Client: The target is an AraC effector-binding domain-containing protein.

Target sequence: MDQQTTQPLEPRMKDGKALVIAGVQGRYSKATAGDIPKLWGVFDDSVKHIKKRVDGVSYGVCHNPSHGEFDYMAGVEVPSKGDVPSNFEFVELPAHHYAVFPHYGPVQALEQTYERIMFEWLPHSGYKVAGADFERYSADFDVRKGTGTVEIWLPVEPR

Starting nanobody: QVQLVESGGGLVQAGGSLRLSCAASGLTDSIDYYAWFRRAPGKEREFVAAIYVSGGRTYYADSVKGRFTISRDHAKNTVSLQMNSLRPEDTAVYYCAAPTGPLRGLEYDLGEFDYWGQGTRVTVSA

Here is the predicted structure of the unmutated complex.
Amino acid sequence: MDQQTTQPLEPRMKDGKALVIAGVQGRYSKATAGDIPKLWGVFDDSVKHIKKRVDGVSYGVCHNPSHGEFDYMAGVEVPSKGDVPSNFEFVELPAHHYAVFPHYGPVQALEQTYERIMFEWLPHSGYKVAGADFERYSADFDVRKGTGTVEIWLPVEPR
Amino acid sequence: QVQLVESGGGLVQAGGSLRLSCAASGLTDSIDYYAWFRRAPGKEREFVAAIYVSGGRTYYADSVKGRFTISRDHAKNTVSLQMNSLRPEDTAVYYCAAPTGPLRGLEYDLGEFDYWGQGTRVTVSA
């Protein structure tokens, strides 16, 4: 069976600690969200200058929605705010209970995974969204080699 | 900036059908999704169906799957909800809604869509 057409959405539930993410950020709308890959390019060029990176995981954080726009950060976990390149900013994510969904297929299809989460899973889950969500890319993630994993971490609380 | 106007509600016997329509006007280029919600007497508003403008992907609440069909006419800028095999528990005011921008973040949940119609009443008699 084709995993994208028949696989039920079954998240793993996890309590996540507070995180400090350092990275490059932009402000996006529907019209400009197609430019997010360029932000990842800037991040990739700069990330080697992060001296106190916690691990090899990368984060795509979506936050501060307003008037059809949102902030998006391409970043990595750091232990605290500290020395980073001048074009880097920080996002603090509080501790949350998360529904964690694996993403199958190319990163270009992430939008469809979000749609399934929001329309197929969330209404029946007994949960509501509690804050900023993020993509989590494994340390060995490489779109060219097809290695690694992408997960969507959705913070939730009881409805 | 966006106006949504529902029509097609009415009284129907159980097992019958109705087709609801939502006419969208104004600055609709920013709309990614149209959705139908409903509010039954004494209950909170609940999700019914959604349609993604690009690609036409559709989603349904479990309670209406197989009975309701959402569709969009791009040329007329209308969204329709075909409701078949109606039951008394489908009695509600039905609302068309649209967010601005993508689903990500907090704008989606809890009916925090930017635009809502006034609603159209559907009554299903036993």
């Amino acid at each position: 069976m084709d995993q994208q057409t028949t696989q039920p959405l079954e998240p793993r539930m996890k309590d996540g600690k507070a995180l400090v993410i350092a990275g490059v950020q932009g402000r996006y709308s529907k019209a400009t969200a197609g430019d997010i890959p360029k932000l990842w390019g800037v991040f990739d060029d700069s990330v080697k200058h992060i001296k106190k990176r916690v691990d090899g995981v990368s984060y795509g954080v979506c936050h501060n929605p307003s008037h059809g726009e949102f902030d998006y950060m391409a970043g990595v976990e750091v232990p605290s705010k500290g020395d980073v390149p001048s074009n880097f900013e920080f996002v603090e994510l509080p501790a949350h209970h998360y529904a964690v969904f694996p993403h199958y297929g190319p990163v270009q299809a992430l939008e469809q995974t979000y749609e399934r989460i929001m329309f197929e899973w969330l209404p029946h889950s007994g949960y509501k969204v509690a804050g900023a969500d993020f993509e989590r890319y494994s340390a060995d993630f490489d779109v060219r080699k097809g290695t690694g994993t992408v997960e969507i971490w959705l913070p939730v609380e009881p409805r | 900036q966006v106006q949504l106007v529902e029509s097609g509600g009415g009284l129907v016997q159980a097992g019958g059908s109705l087709r609801l329509s939502c006419a969208a006007s104004g600055l609709t280029d920013s709309i990614d999704y149209y959705a139908w919600f409903r509010r039954a007497p004494g209950k909170e508003r609940e999700f019914v169906a959604a349609i993604y403008v690009s690609g036409g992907r559709t989603y349904y609440a479990d309670s209406v799957k197989g009975r309701f069909t959402i569709s969009r006419d791009h040329a007329k800028n209308t969204v329709s909800l075909q409701m078949n095999s109606l039951r008394p528990e489908d009695t509600a005011v039905y609302y068309c809604a649209a967010p601005t921008g993508p689903l990500r973040g907090l704008e989606y949940d809890l009916g925090e869509f930017d635009y809502w119609g006034q609603g159209t009443r559907v009554t299903v008699s036993a």

Consultant: All the structures and outcomes here are computed predictions, untested by experiment.

Client: Numbering sequentially along each chain, the first round is D32K in the binder. What happens?

Consultant: D32, in CDR1, forms a salt bridge with the target's K30. Predicted affinity is lower with lysine, and the complex cannot be placed reliably. Reversing the charge probably turns an attraction into a repulsion. The start remains the reference, the best design so far, on which each mutation is made.

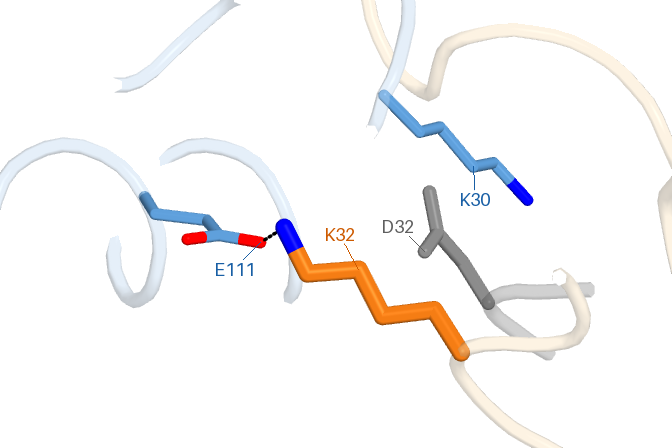
D32K near target K30 and E111, with the old side chain gray, the new one orange and target residues blue. These views use one predicted model apiece and draw its polar contacts as dashes; only those that persist from model to model count as bonds in the text.

Client: What about R104K, in CDR3?

Consultant: R104 makes salt bridges to the target's D133 and E135, hydrogen-bonds to Y114 and rests against C62. Predicted binding is far weaker, with no dependable pose. Lysine keeps the charge, so the site seems to need arginine's flat guanidinium group, which can engage several partners at once.

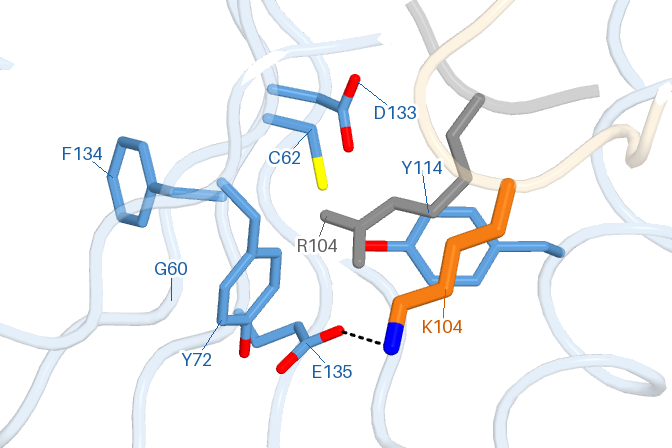
R104K among target C62, Y114, D133 and E135.

Client: And R104P at the same position?

Consultant: This replaces the same arginine, with its links to target D133, E135 and Y114. It is computed to be highly unfavorable, and the binding mode becomes uncertain. Proline has neither charge nor reach, and it may also distort the loop.

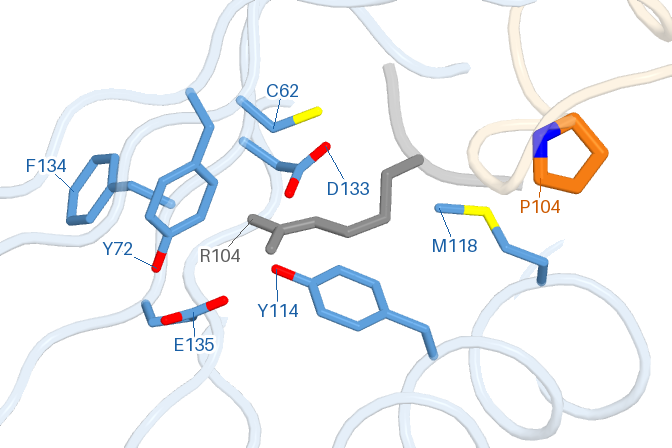
R104P overlaid on the reference pose, near target Y114, D133 and E135.

Client: How does Y108I fare?

Consultant: Y108, in CDR3, lies against the target's M118 and L122. Predicted binding is essentially unchanged, so the reference keeps tyrosine. Isoleucine reaches only M118. Elsewhere, binder Y33 loses its contacts with target E115, while binder Y52 gives up a hydrogen bond to E111 and gains contact with F119. An aromatic ring appears dispensable at 108.

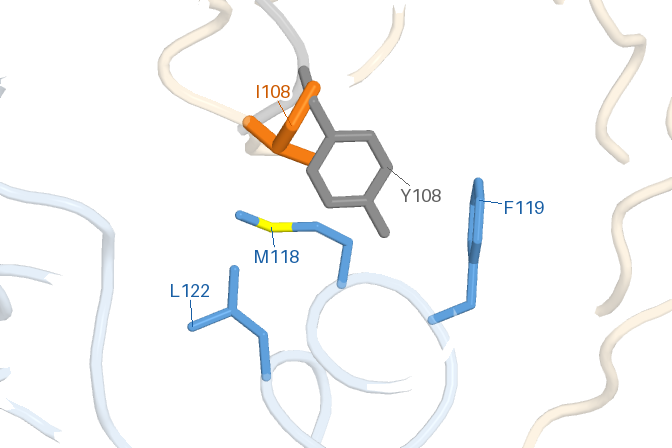
Y108I beside target M118, F119 and L122.

Client: What does Y59R do?

Consultant: Y59, in CDR2, hydrogen-bonds to target E115 and lies along a helix, touching R116, F119 and E120. Predicted affinity is much lower, and no trustworthy pose emerges. Although acidic residues are nearby, a flexible arginine probably cannot replace the ring's packing, and target R116 may repel it.

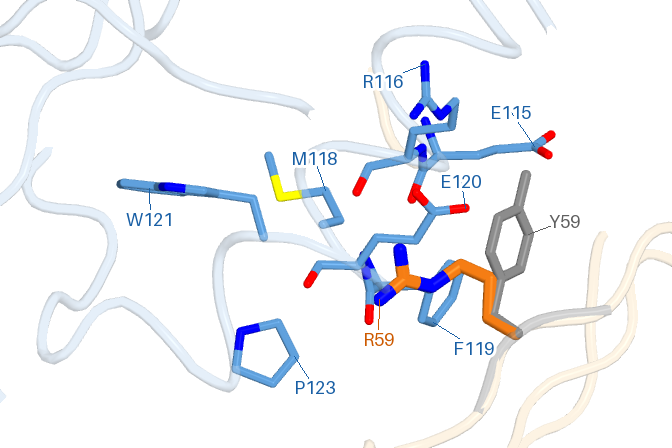
Y59R overlaid on the reference pose, near target E115, R116, F119 and E120.

Client: And R57K, in the same loop?

Consultant: R57 leans on the target's Q112 and forms a salt bridge with E115. Predicted binding is sharply reduced, leaving the new contacts uncertain. As at 104, charge alone seems insufficient. The shorter lysine may be unable to reproduce arginine's geometry.

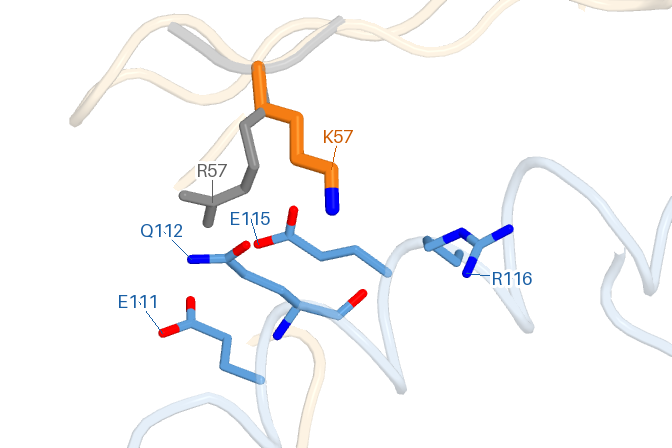
R57K overlaid on the reference pose, near target Q112 and E115.

Client: What comes of D29E?

Consultant: D29, in CDR1, only grazes the target's K30. Predicted binding is improved, and this variant becomes the reference. E29 makes no steady contact with the target in this model, so the contacts do not explain the gain.

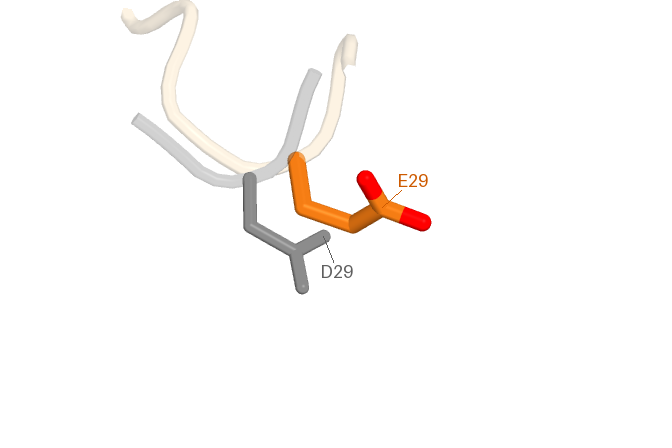
D29E, with no target residue close enough to be drawn.

Client: How about L110Y?

Consultant: The binder's L110, in CDR3, sits against target P123. The mutation is computed to be unfavorable and is dropped. Tyrosine scarcely reaches P123, although binder Y108 picks up contact with target V129. The larger, stiffer ring probably fits this spot less well than leucine.

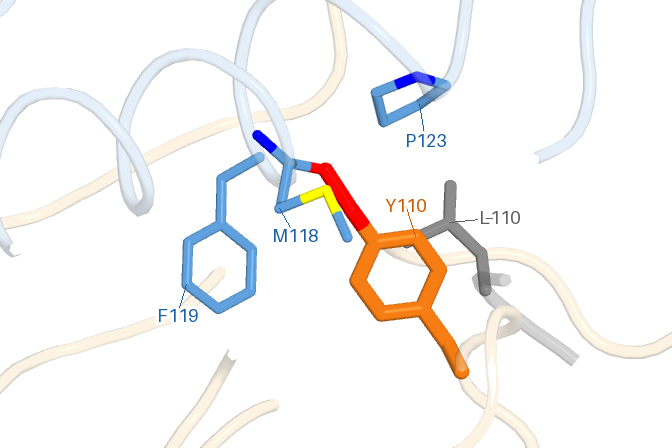
L110Y near target M118, F119 and P123.

Client: What happens with D32E?

Consultant: In the current reference, D32 rests against target K30. Predicted affinity is lower with glutamate. It still touches K30, but its charge now lies close to the target's E111. The extra length likely brings repulsion, so size seems to matter here as well as charge.

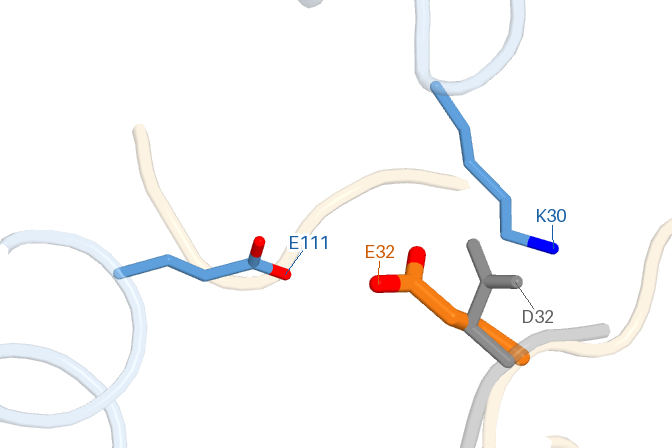
D32E near target K30 and E111.

Client: And its neighbor, with Y33H?

Consultant: Y33 hydrogen-bonds to the target's E111 and E115 and contacts F119. Histidine makes predicted binding much weaker, with no reliable placement. Its smaller ring probably cannot span the distance to the glutamates while also covering F119.

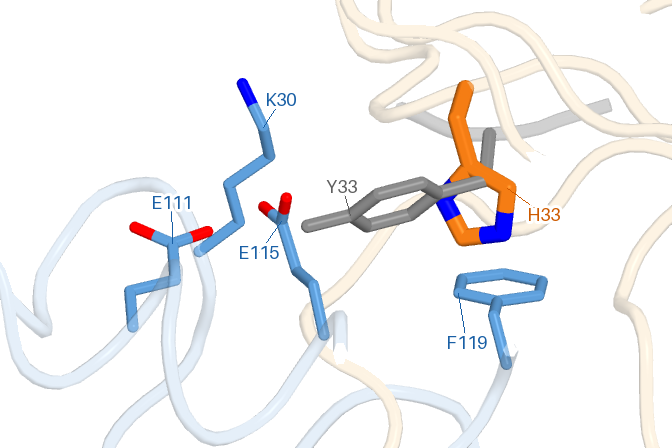
Y33H near target E111, E115 and F119.

Client: What does R104P do now that D29E is present?

Consultant: R104 still holds target D133, E135 and Y114 in this reference. Predicted affinity is again far lower, and the pose is unresolved. The change in CDR1 evidently does not make up for losing the arginine.

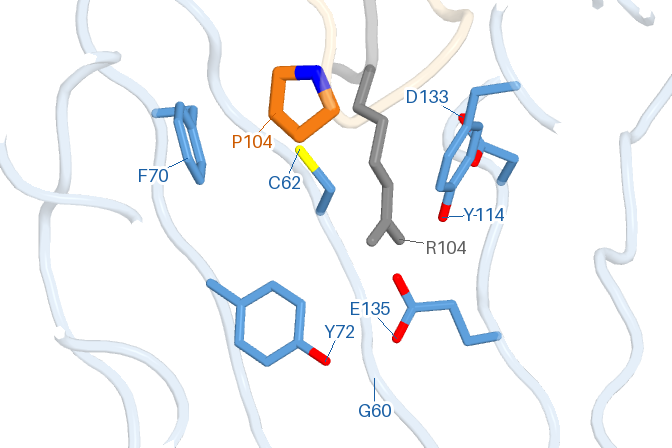
R104P among target C62, Y114, D133 and E135.

Client: How does Y59L compare with the reference?

Consultant: Y59 has its hydrogen bond to target E115 and its packing along that helix. Predicted binding is greatly reduced, with no convincing pose. Leucine is hydrophobic but lacks both ring and hydroxyl. Taken with Y59R, this suggests the site favors a flat surface with a polar tip, though neither round separates the two features.

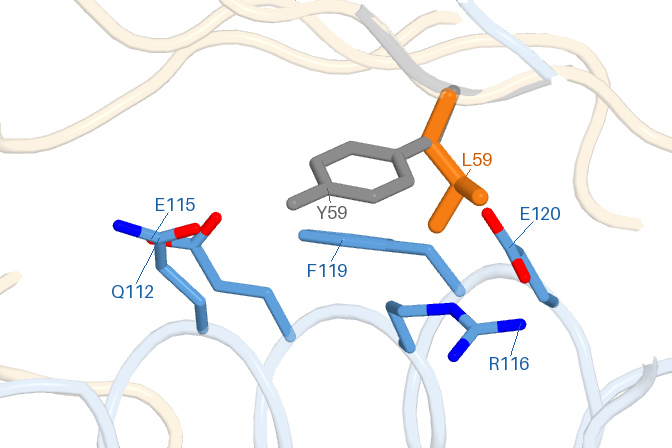
Y59L overlaid on the reference pose, near target E115, R116, F119 and E120.

Client: What about E107Q?

Consultant: E107, in CDR3, touches P65 in a target loop. Predicted affinity is higher, so E107Q joins D29E in the reference. Glutamine keeps P65 and adds target G131 and A132. The backbones of binder L103 and R104 now hydrogen-bond to target E111, and L103 meets Y114, while R104 loses its hydrogen bond to Y114 and its salt bridge to D133. Removing a negative charge may let the loop settle differently against this acidic surface.

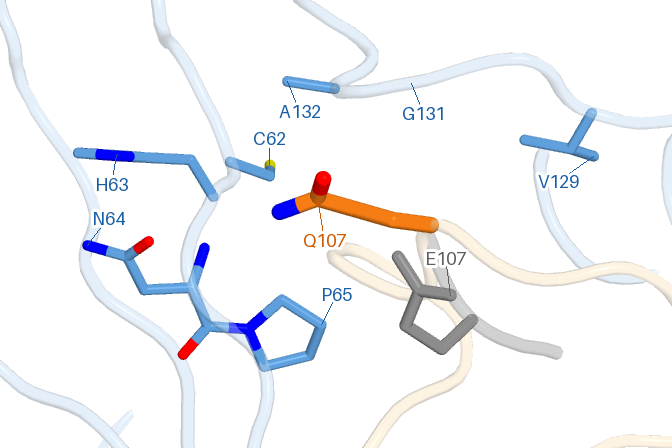
E107Q beside target P65, G131 and A132.

Client: And G101S?

Consultant: G101, in CDR3, lightly brushes the target's K30 and G68. Predicted binding is weaker, so glycine stays. Serine only skims G68, and the backbone hydrogen bonds from binder L103 and R104 to target E111 disappear, along with L103's contact with Y114. The loop may need glycine's flexibility to hold that shape.

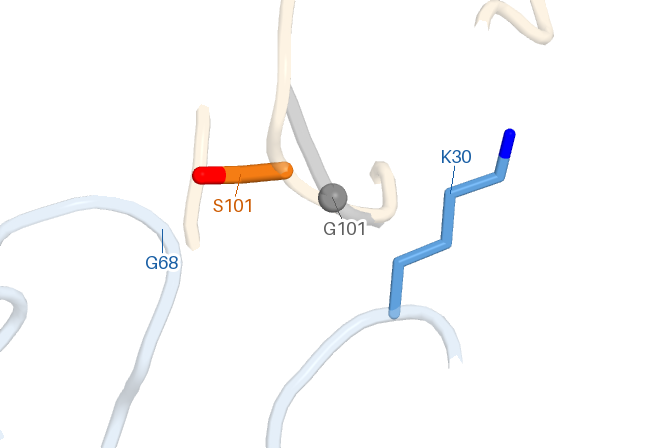
G101S near target K30 and G68.

Client: What is the result for T100V?

Consultant: T100, in CDR3, hydrogen-bonds to the backbone of target G68. The mutation is computed to be favorable and is carried into the reference. Valine, similar in shape but nonpolar, packs against G68 instead. The hydrogen bond may have been worth little once the cost of stripping water from the hydroxyl was paid.

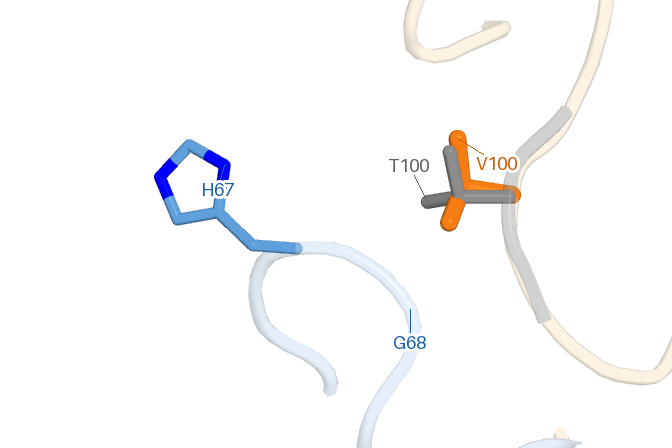
T100V beside target H67 and G68.

Client: How does D32K behave in this reference?

Consultant: Here D32 is salt-bridged to target K30. Predicted binding is far weaker, a larger drop than in the first round. Lysine makes only glancing contact with target E115, while binder P102 parts from target F70 and binder L110 from target P123. Repulsion from K30 may unsettle the interface well beyond CDR1.

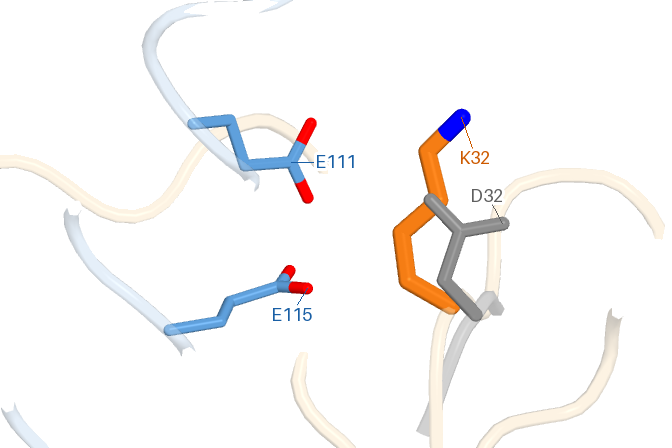
D32K near target E111 and E115, with the old binder overlaid on the new pose.

Client: Which design is best overall?

Consultant: It is D29E+T100V+E107Q, with much stronger predicted binding than the start and a confidently modelled interface.

Final sequence: QVQLVESGGGLVQAGGSLRLSCAASGLTESIDYYAWFRRAPGKEREFVAAIYVSGGRTYYADSVKGRFTISRDHAKNTVSLQMNSLRPEDTAVYYCAAPVGPLRGLQYDLGEFDYWGQGTRVTVSA

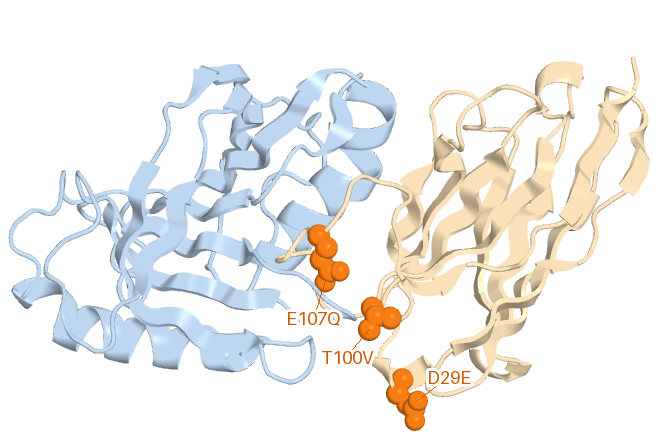
The whole final complex, with the target pale blue, the binder pale orange and side chains that differ from the start as orange spheres.

Client: So what does this target want from a binder?

Consultant: The predictions favor tyrosines at binder positions 33 and 59, which hydrogen-bond to target E115 while covering F119, and arginines at 57 and 104, which pair with target E115 and E135 respectively. They also favor a short acidic side chain at 32, facing target K30. In the final model, binder F47, L103, L110 and F113 cover the hydrophobic patch around target M118, F119 and P123, though of these only L110 is varied.

Along CDR3, the preferences are nonpolar valine at 100, glycine at 101 and neutral glutamine at 107, while 108 tolerates isoleucine. Glutamate is favored at 29 for unclear reasons, although its backbone hydrogen-bonds to target K30 in the final model.

The predictions argue against reversing or lengthening the acid at 32, putting tyrosine at 110, and replacing the key tyrosines or arginines. Even a seemingly conservative swap of arginine for lysine costs a great deal of predicted affinity.